Nanobody variants against the sulfur reduction protein DsrE

The target is DsrE from Bacteroidota: MKNLIVLVMALFVASSSSAQEQPIKVVFDVTSANADVHRSAARHLRLMSESYPDSEFEMVIYSSAYSMVDNNSSAAGETLRDIIQNENVSIVVCENTLKRNKKGKDDLIPGVTTVPDGIYEIVAKQQLGWGYIKEGK

The starting binder is a 118-residue nanobody: EVQLVESGGGLVQPGRSLTLSCAASGFTIKDEWMGWYRQAPGKQRELVAAIVSEYTRYADSVKGRFTISRDNAKNSIYLQMNSLRPEDTALYYCARKIYEEGRKSYVWGQGTQVTVSS

Predicted starting complex, target first:
């Protein structure tokens, strides 16, 4: 019996693995009434969202921070109006915070949305693997 | 039911203009985030322009040539596209960004084709 040698040509398709920057998701927590905190938080949101367009950024305004998103009096209003058009930016206010301040959706900077509970929202985002940043001094 | 219906696409020569329209129903656009996206064959969908209230933003590739606008009485947004180039050829989508229960999502129209060629 003659031995048949079968040459098997293994084609190695070299997969070029290009390291691609992993998108991140960040939730910012704002509770302070301090206008300097509002300005700093808005600047951070702008810098991060513009630097990382494939990442997601949410800012949660609650507790004493209502004035940050008031359409008439926000110390950060110019910055927030400029960046809220970014598809990777969400700015949300707690409904309980609105109620306590006797405010409604029509009082907010256009494009600001609501969540039922700011604390729940922040915890839920962390359970989904979002990074957490407390904005304060 | 929330719907977005685009119109106004077509075949045009380079350097010409088109106006795209997007009629919204089931919600009021006045203070909503609204945008135009486009997707060329083999490419990712990209944001072209966005509007919230009177504030607008544009992709660098269209800045100075395209203008987004809103007509609250017609519950519609528009994209005025001037000085069209072959690289503007794409399927153009109207979009509304929604935020519900802590989640961002989009409502999309079916799209309108824009083809720029000689």
């Amino acid at each position: 019996m003659k031995n048949l040698i079968v040459l098997v040509m293994a084609l190695f398709v070299a997969s070029s693995s290009s390291a691609q920057e992993q998108p991140i998701k960040v939730v910012f927590d704002v509770t302070s009434a301090n206008a300097d905190v509002h300005r700093s938080a808005a600047r951070h949101l702008r810098l991060m969202s513009e630097s990382y367009p494939d990442s997601e950024f949410e800012m949660v305004i609650y507790s004493s921070a209502y004035s940050m998103v008031d359409n008439n009096s926000s110390a950060a209003g110019e910055t927030l109006r400029d960046i809220i058009q970014n598809e990777n930016v969400s700015i949300v206010v707690c409904e309980n915070t609105l109620k306590r301040n006797k405010k409604g959706k029509d009082d907010l900077i256009p494009g600001v949305t609501t969540v039922p509970d700011g604390i729940y929202e922040i915890v839920a985002k962390q359970q989904l693997g979002w990074g957490y940043i407390k904005e304060g001094k | 039911e929330v719907q977005l219906v685009e119109s106004g696409g077509g075949l045009v020569q380079p350097g010409r203009s088109l106006t795209l329209s997007c009629a919204a129903s089931g919600f009021t656009i006045k203070d909503e985030w609204m945008g135009w996206y486009r997707q060329a064959p083999g490419k990712q969908r990209e944001l072209v322009a966005a509007i919230v209230s009177e504030y607008t933003r544009y992709a660098d590739s269209v800045k100075g040539r395209f203008t987004i606008s809103r007509d609250n009485a017609k519950n519609s947004i528009y994209l005025q596209m001037n000085s069209l180039r072959p690289e503007d050829t794409a399927l153009y989508y109207c979009a509304r960004k929604i935020y519900e229960e802590g989640r961002k999502s989009y409502v999309w129209g079916q799209g309108t084709q824009v083809t720029v060629s000689s």

The site centres on target Gln85, Asn86 and Glu87, met by binder Trp33, Tyr37, Arg57 and Lys97. Binder CDR1 and CDR2 share target Pro110, while CDR3 lays Tyr99 across the target's strands. Numbering is sequential along each chain and follows no antibody scheme.

All structures and outcomes here are computed predictions, and none comes from an assay. Each trial mutates the parent, the best binder so far, and only improvements are carried forward.

1. Is complex formation favoured or disfavoured by p.Trp33Thr/p.Lys97Gln? Result: Strongly disfavoured, by prediction. In the parent, Trp33 lies against target Gln85 and Glu87 and hydrogen-bonds to the Gln85 backbone, while binder Lys97 bonds to the backbone of target Asn86 and Val89. The variant cannot be placed reliably. Shorter side chains may fail to reach this loop, but neither mutation can be blamed alone.

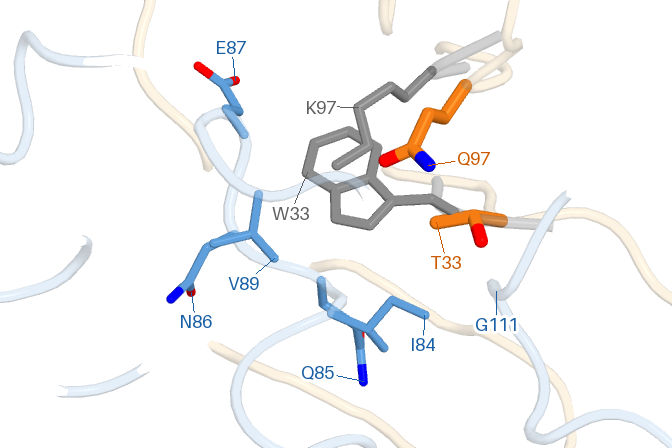
Binder p.Trp33Thr/p.Lys97Gln, with old side chains gray, new ones orange and target residues, including Gln85, Asn86, Glu87 and Val89, blue. These views use one predicted model apiece and draw its polar contacts as dashes; only those that persist from model to model count as bonds in the text.

2. How should the p.Val52Tyr variant be ranked against the parent in binding the target? Result: Far below it, as modelled. Binder Val52, in CDR2, nestles among target Ile84, Gln85 and Pro110. With tyrosine no dependable arrangement emerges, suggesting that the ring is too large for this space.

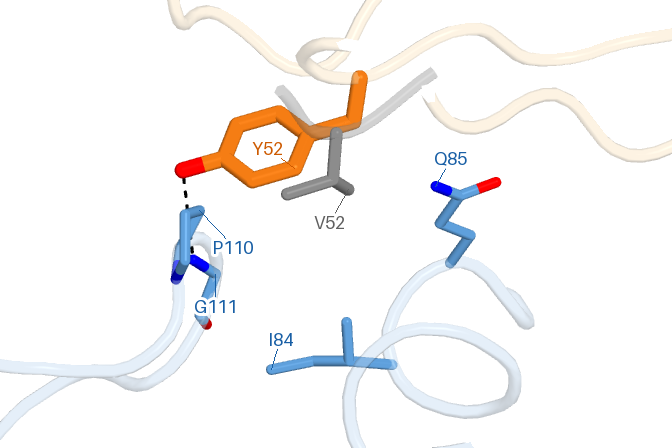
Binder p.Val52Tyr beside target Ile84, Gln85, Pro110 and Gly111.

3. How does p.Tyr55Arg rate as a change to predicted binding? Result: Beneficial, most likely. The CDR2 tyrosine rests against target Arg81. Arginine keeps that contact, adds target Gln85 and forms salt bridges with Glu78 and Asp82 on the target helix. Pairing with these acids plausibly outweighs the like charge of Arg81 nearby. This variant becomes the parent.

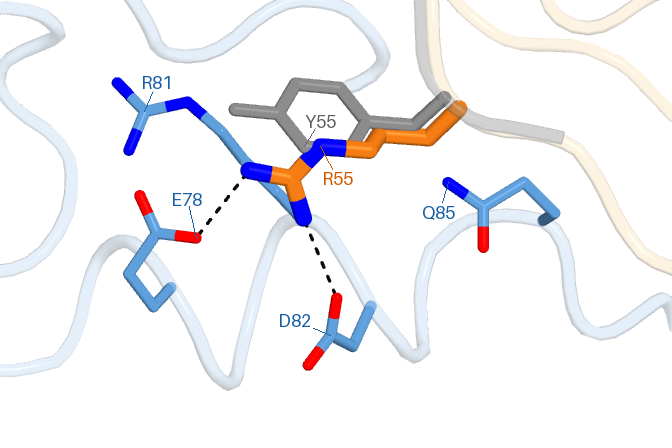
Binder p.Tyr55Arg beside target Glu78, Arg81, Asp82 and Gln85.

4. Does p.Val52Met favour or disfavour complex formation? Result: Heavily disfavoured in the computation. Valine's fit against target Ile84, Gln85 and Pro110 gives way to an uncertain placement of the binder. Methionine is also hydrophobic, but longer and unbranched, so a nonpolar side chain alone appears insufficient.

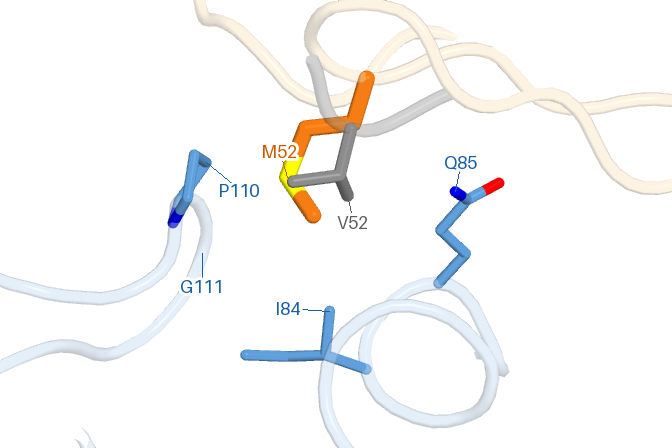
Binder p.Val52Met with target Ile84, Gln85, Pro110 and Gly111.

5. Where should p.Ile51Met rank against the parent? Result: About level in predicted binding. Binder Ile51, in CDR2, has no persistent contact with the target, and methionine only grazes target Gln85. Binder Arg55 also sits less close to the charge of target Arg81, without evident benefit. The parent keeps isoleucine.

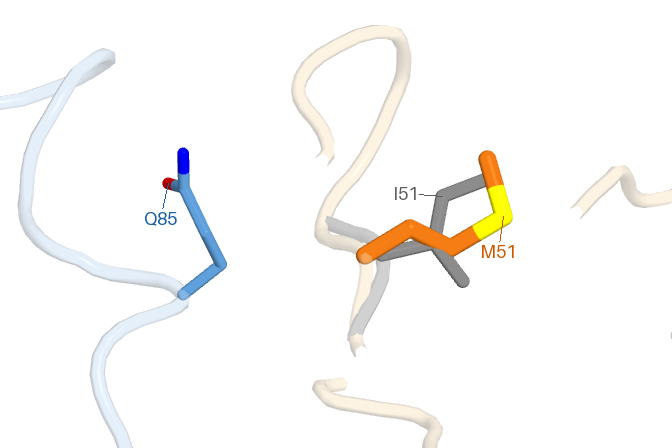
Binder p.Ile51Met near target Gln85.

6. How would you rate p.Trp33Val/p.Gly102Lys for binding? Result: Very harmful, the prediction says. The parent's Trp33 covers target Gln85 and Glu87 and bonds to the backbone of Ile84 and Gln85, while the backbone of binder Gly102, in CDR3, bonds to target Lys125. No trustworthy complex is found for the variant. Valine lacks the ring and its hydrogen-bond donor, and lysine might repel Lys125, but these effects cannot be separated.

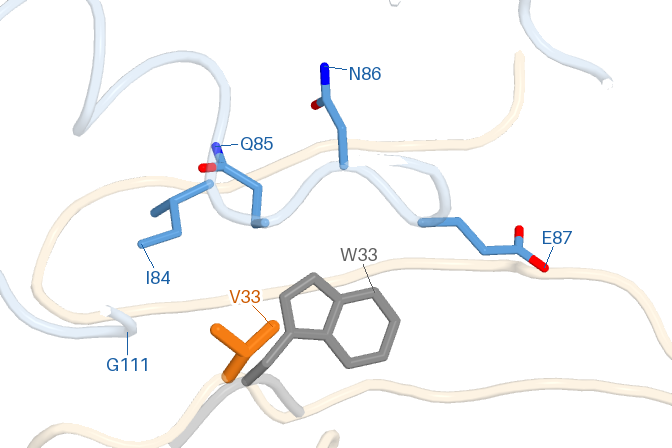
Binder p.Trp33Val with target Ile84, Gln85, Asn86 and Glu87.

7. Is complex formation favoured or disfavoured by p.Arg55Leu? Result: Strongly disfavoured, as computed. Leucine cannot make arginine's salt bridges to target Glu78 and Asp82, and the binder's position becomes uncertain. This charged stretch of helix seems a poor partner for a purely hydrocarbon side chain.

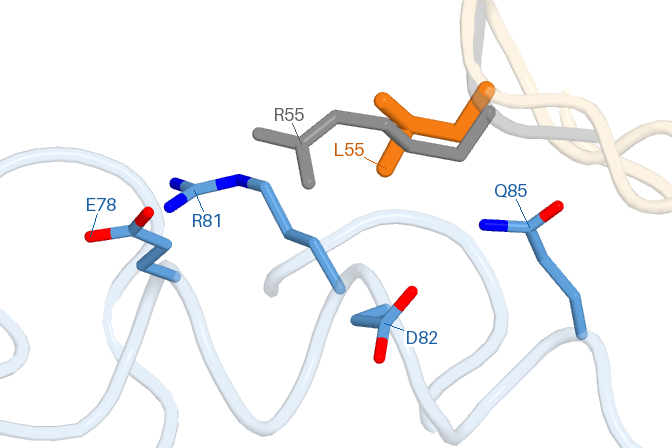
Binder p.Arg55Leu beside target Glu78, Arg81, Asp82 and Gln85.

8. How should p.Val52Asn be ranked against the parent? Result: Far below it in expected binding. Asparagine is close to valine in size, yet the variant finds no reliable seat on the target. Burying a polar amide where valine meets target Ile84 and Pro110 is probably costly, so size alone does not suffice either.

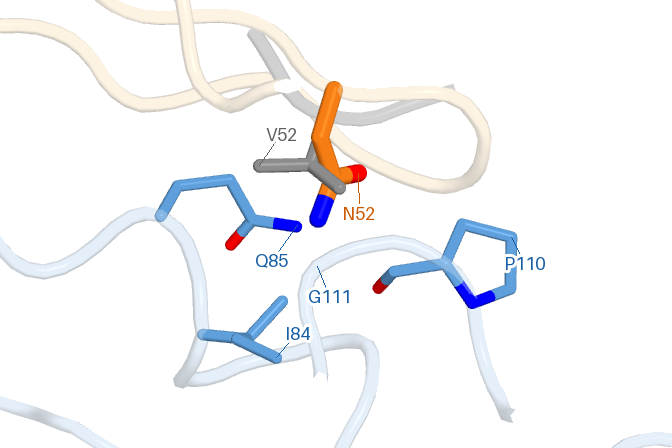
The p.Val52Asn variant laid onto the parent's pose, with target Ile84, Gln85, Pro110 and Gly111.

9. How does p.Tyr106Val rate as a change to modelled binding? Result: Very harmful, most likely. Binder Tyr106, in CDR3, only brushes target Glu87, and valine makes no lasting contact. Elsewhere, the salt bridge to target Asp82 passes from binder Arg55 to Arg57, and binder Thr56 and Arg57 gain backbone hydrogen bonds to target Gln85. The small direct contact hardly explains so large a loss; perhaps tyrosine supports the shape of CDR3.

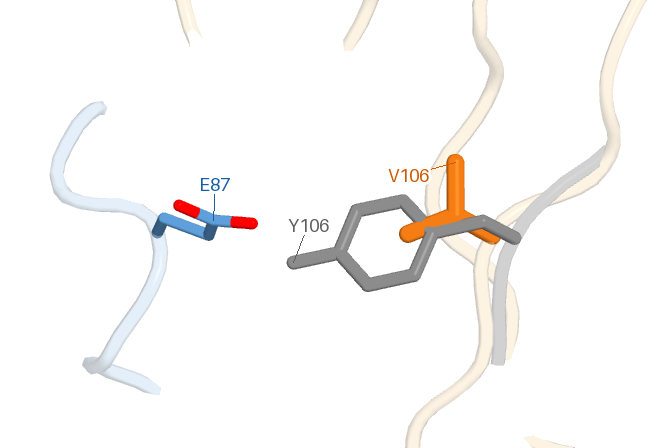
Binder p.Tyr106Val near target Glu87.

10. Does p.Arg55Tyr/p.Lys104Leu favour or disfavour the complex? Result: Disfavoured, by prediction. Tyrosine still contacts target Arg81 and Gln85 but forfeits the bridges to Glu78 and Asp82. In CDR3, leucine merely leans on target Glu56, whereas lysine forms a salt bridge with it and bonds to the target's Glu87 backbone. Among other shifts, binder Arg57 gains a bridge to target Asp82. Lost charge pairing is a likely cause, though each mutation's share is unknown.

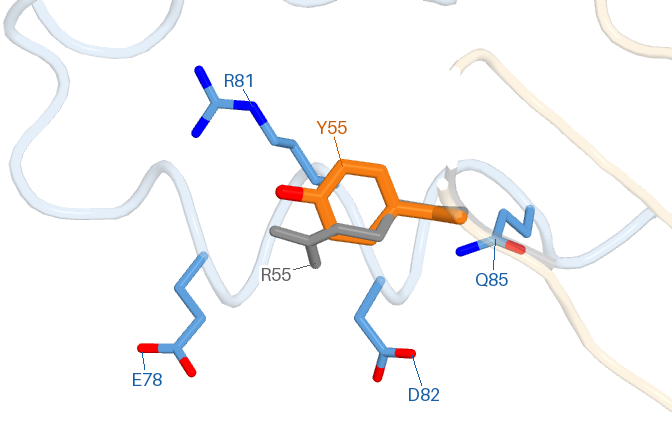
Binder p.Arg55Tyr with target Glu78, Arg81, Asp82 and Gln85.

11. Where does p.Ser53Thr stand against the parent? Result: Far below it in computed binding. Either residue at this CDR2 position touches target Pro110, although binder Lys97 loses a hydrogen bond to the backbone of target Glu87. The local contacts leave the drop unexplained; the added methyl group may crowd the proline.

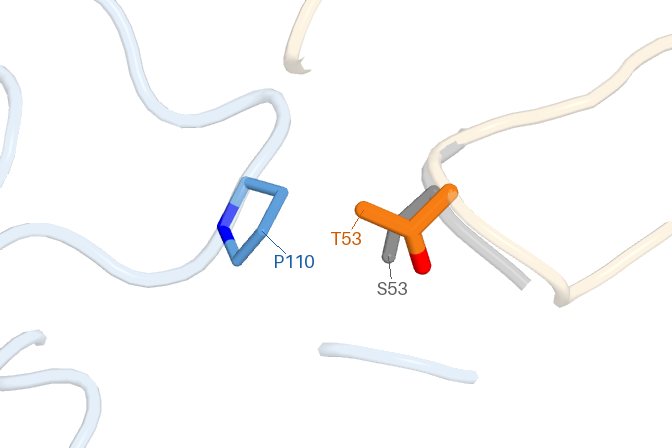
Binder p.Ser53Thr beside target Pro110.

12. How would you rate p.Val52Leu/p.Thr56Lys for binding? Result: Very harmful, as modelled. The parent's Val52 fits against target Ile84, Gln85 and Pro110, while its Thr56 just skims Gln85. The variant has no well-defined placement. Leucine's extra bulk would be consistent with the other losses at position 52, but the lysine may contribute too.

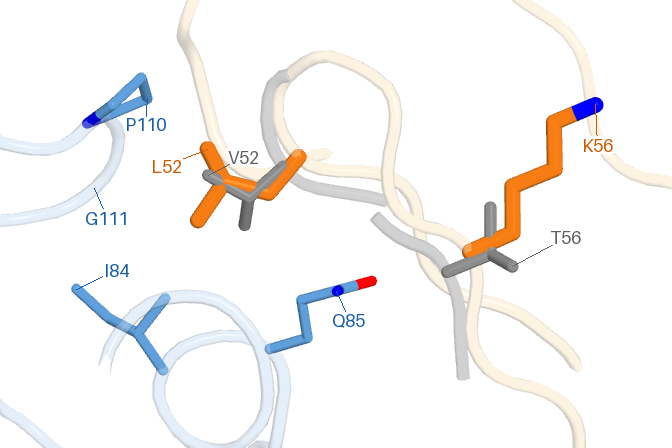
Binder p.Val52Leu/p.Thr56Lys with target Ile84, Gln85, Pro110 and Gly111.

13. Is complex formation favoured or disfavoured by p.Asp31Asn/p.Ser53Ala? Result: Favoured, the computation indicates. In CDR1, asparagine preserves the contact with target Pro110 and the backbone hydrogen bond to target Gly111, while removing a negative charge near target Asp106. Alanine, like serine, touches Pro110. Binder Arg57 loses its hydrogen bond to target Asn86. Less repulsion and a small nonpolar neighbour for the proline could both help, but neither is tested alone. Both mutations pass into the parent.

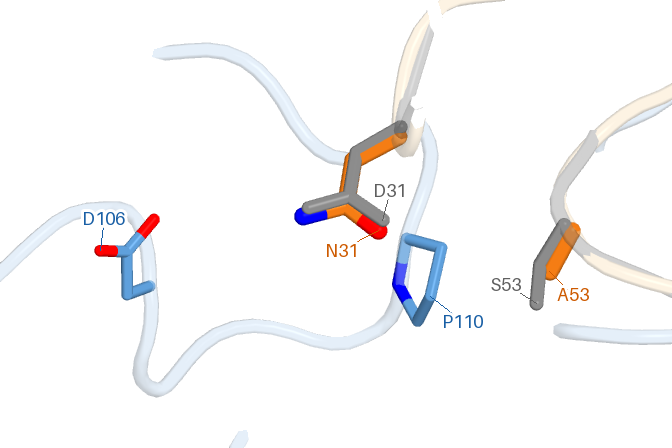
Binder p.Asp31Asn/p.Ser53Ala near target Asp106 and Pro110.

14. How should p.Arg103Glu be ranked against the parent? Result: Above it in predicted binding. Neither residue at this CDR3 position holds a contact with the target, and binder Tyr106 loses a hydrogen bond to target Glu87, so the contacts do not account for the gain. An effect on loop shape is one possibility. This variant is now the parent.

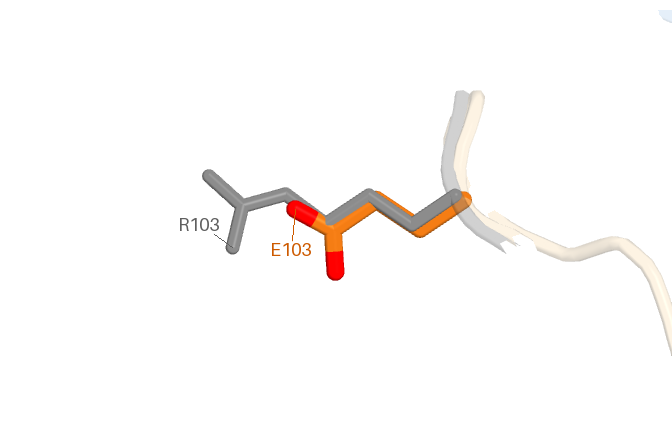
Binder p.Arg103Glu, with no target residue close enough to draw.

15. How does p.Arg55Tyr rate on its own as a change to expected binding? Result: Very harmful, most likely. Contact with target Arg81 and Gln85 survives, but the salt bridges to Glu78 and Asp82 vanish. With no other mutation involved, this points to charge pairing as arginine's main contribution.

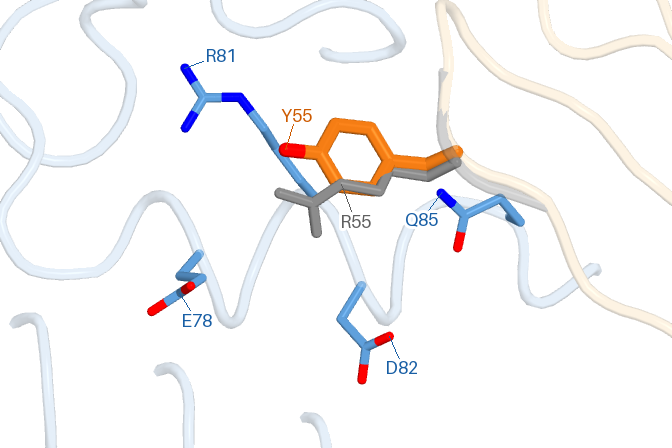
Binder p.Arg55Tyr beside target Glu78, Arg81, Asp82 and Gln85.

16. Does p.Arg57Asn favour or disfavour complex formation? Result: Disfavoured, as modelled. Binder Arg57, in CDR2, lies along target Gln85 and Asn86. Asparagine stays against Gln85 but meets Asn86 through a hydrogen bond instead. Binder Thr56 and Tyr106 gain hydrogen bonds to target Gln85 and Glu87 respectively, while binder Arg55 loses contact with Gln85. The new bonds apparently do not make up for arginine's reach or charge, and Arg57 stays.

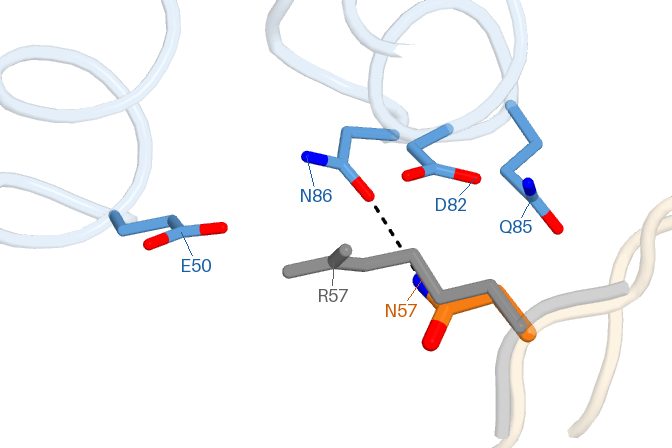
Binder p.Arg57Asn with target Glu50, Asp82, Gln85 and Asn86.

The best design of the series is that of trial 14, carrying p.Asp31Asn/p.Ser53Ala/p.Tyr55Arg/p.Arg103Glu. It ranks far above the start in predicted binding, and its interface is modelled with confidence.

Its sequence is: EVQLVESGGGLVQPGRSLTLSCAASGFTIKNEWMGWYRQAPGKQRELVAAIVAERTRYADSVKGRFTISRDNAKNSIYLQMNSLRPEDTALYYCARKIYEEGEKSYVWGQGTQVTVSS

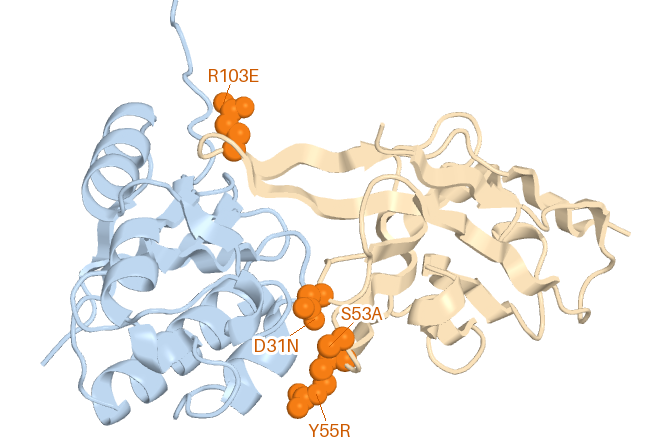
The whole final complex, with the target pale blue, the binder pale orange and side chains that differ from the start as orange spheres.

What, then, does this target want from a binder? Around the target loop from Gln85 to Glu87, the predictions favour keeping the broad ring of binder Trp33 and the long, basic Arg57, Lys97 and Lys104, although of these only Arg57 is tested alone. Binder Tyr37 hydrogen-bonds to target Glu87, and binder Tyr99 to target Glu58, Glu121 and Lys125; neither is mutated, so their value is inferred from contacts.

Elsewhere on the binder, the predictions favour compact, nonpolar valine at 52 and arginine at 55, facing target Glu78 and Asp82. They also favour neutral Asn31 together with small Ala53 beside target Pro110 and, for less clear reasons, Glu103 and Tyr106 in CDR3. They weigh against larger or polar residues at 52, threonine at 53, uncharged residues at 55, asparagine at 57 and valine at 106.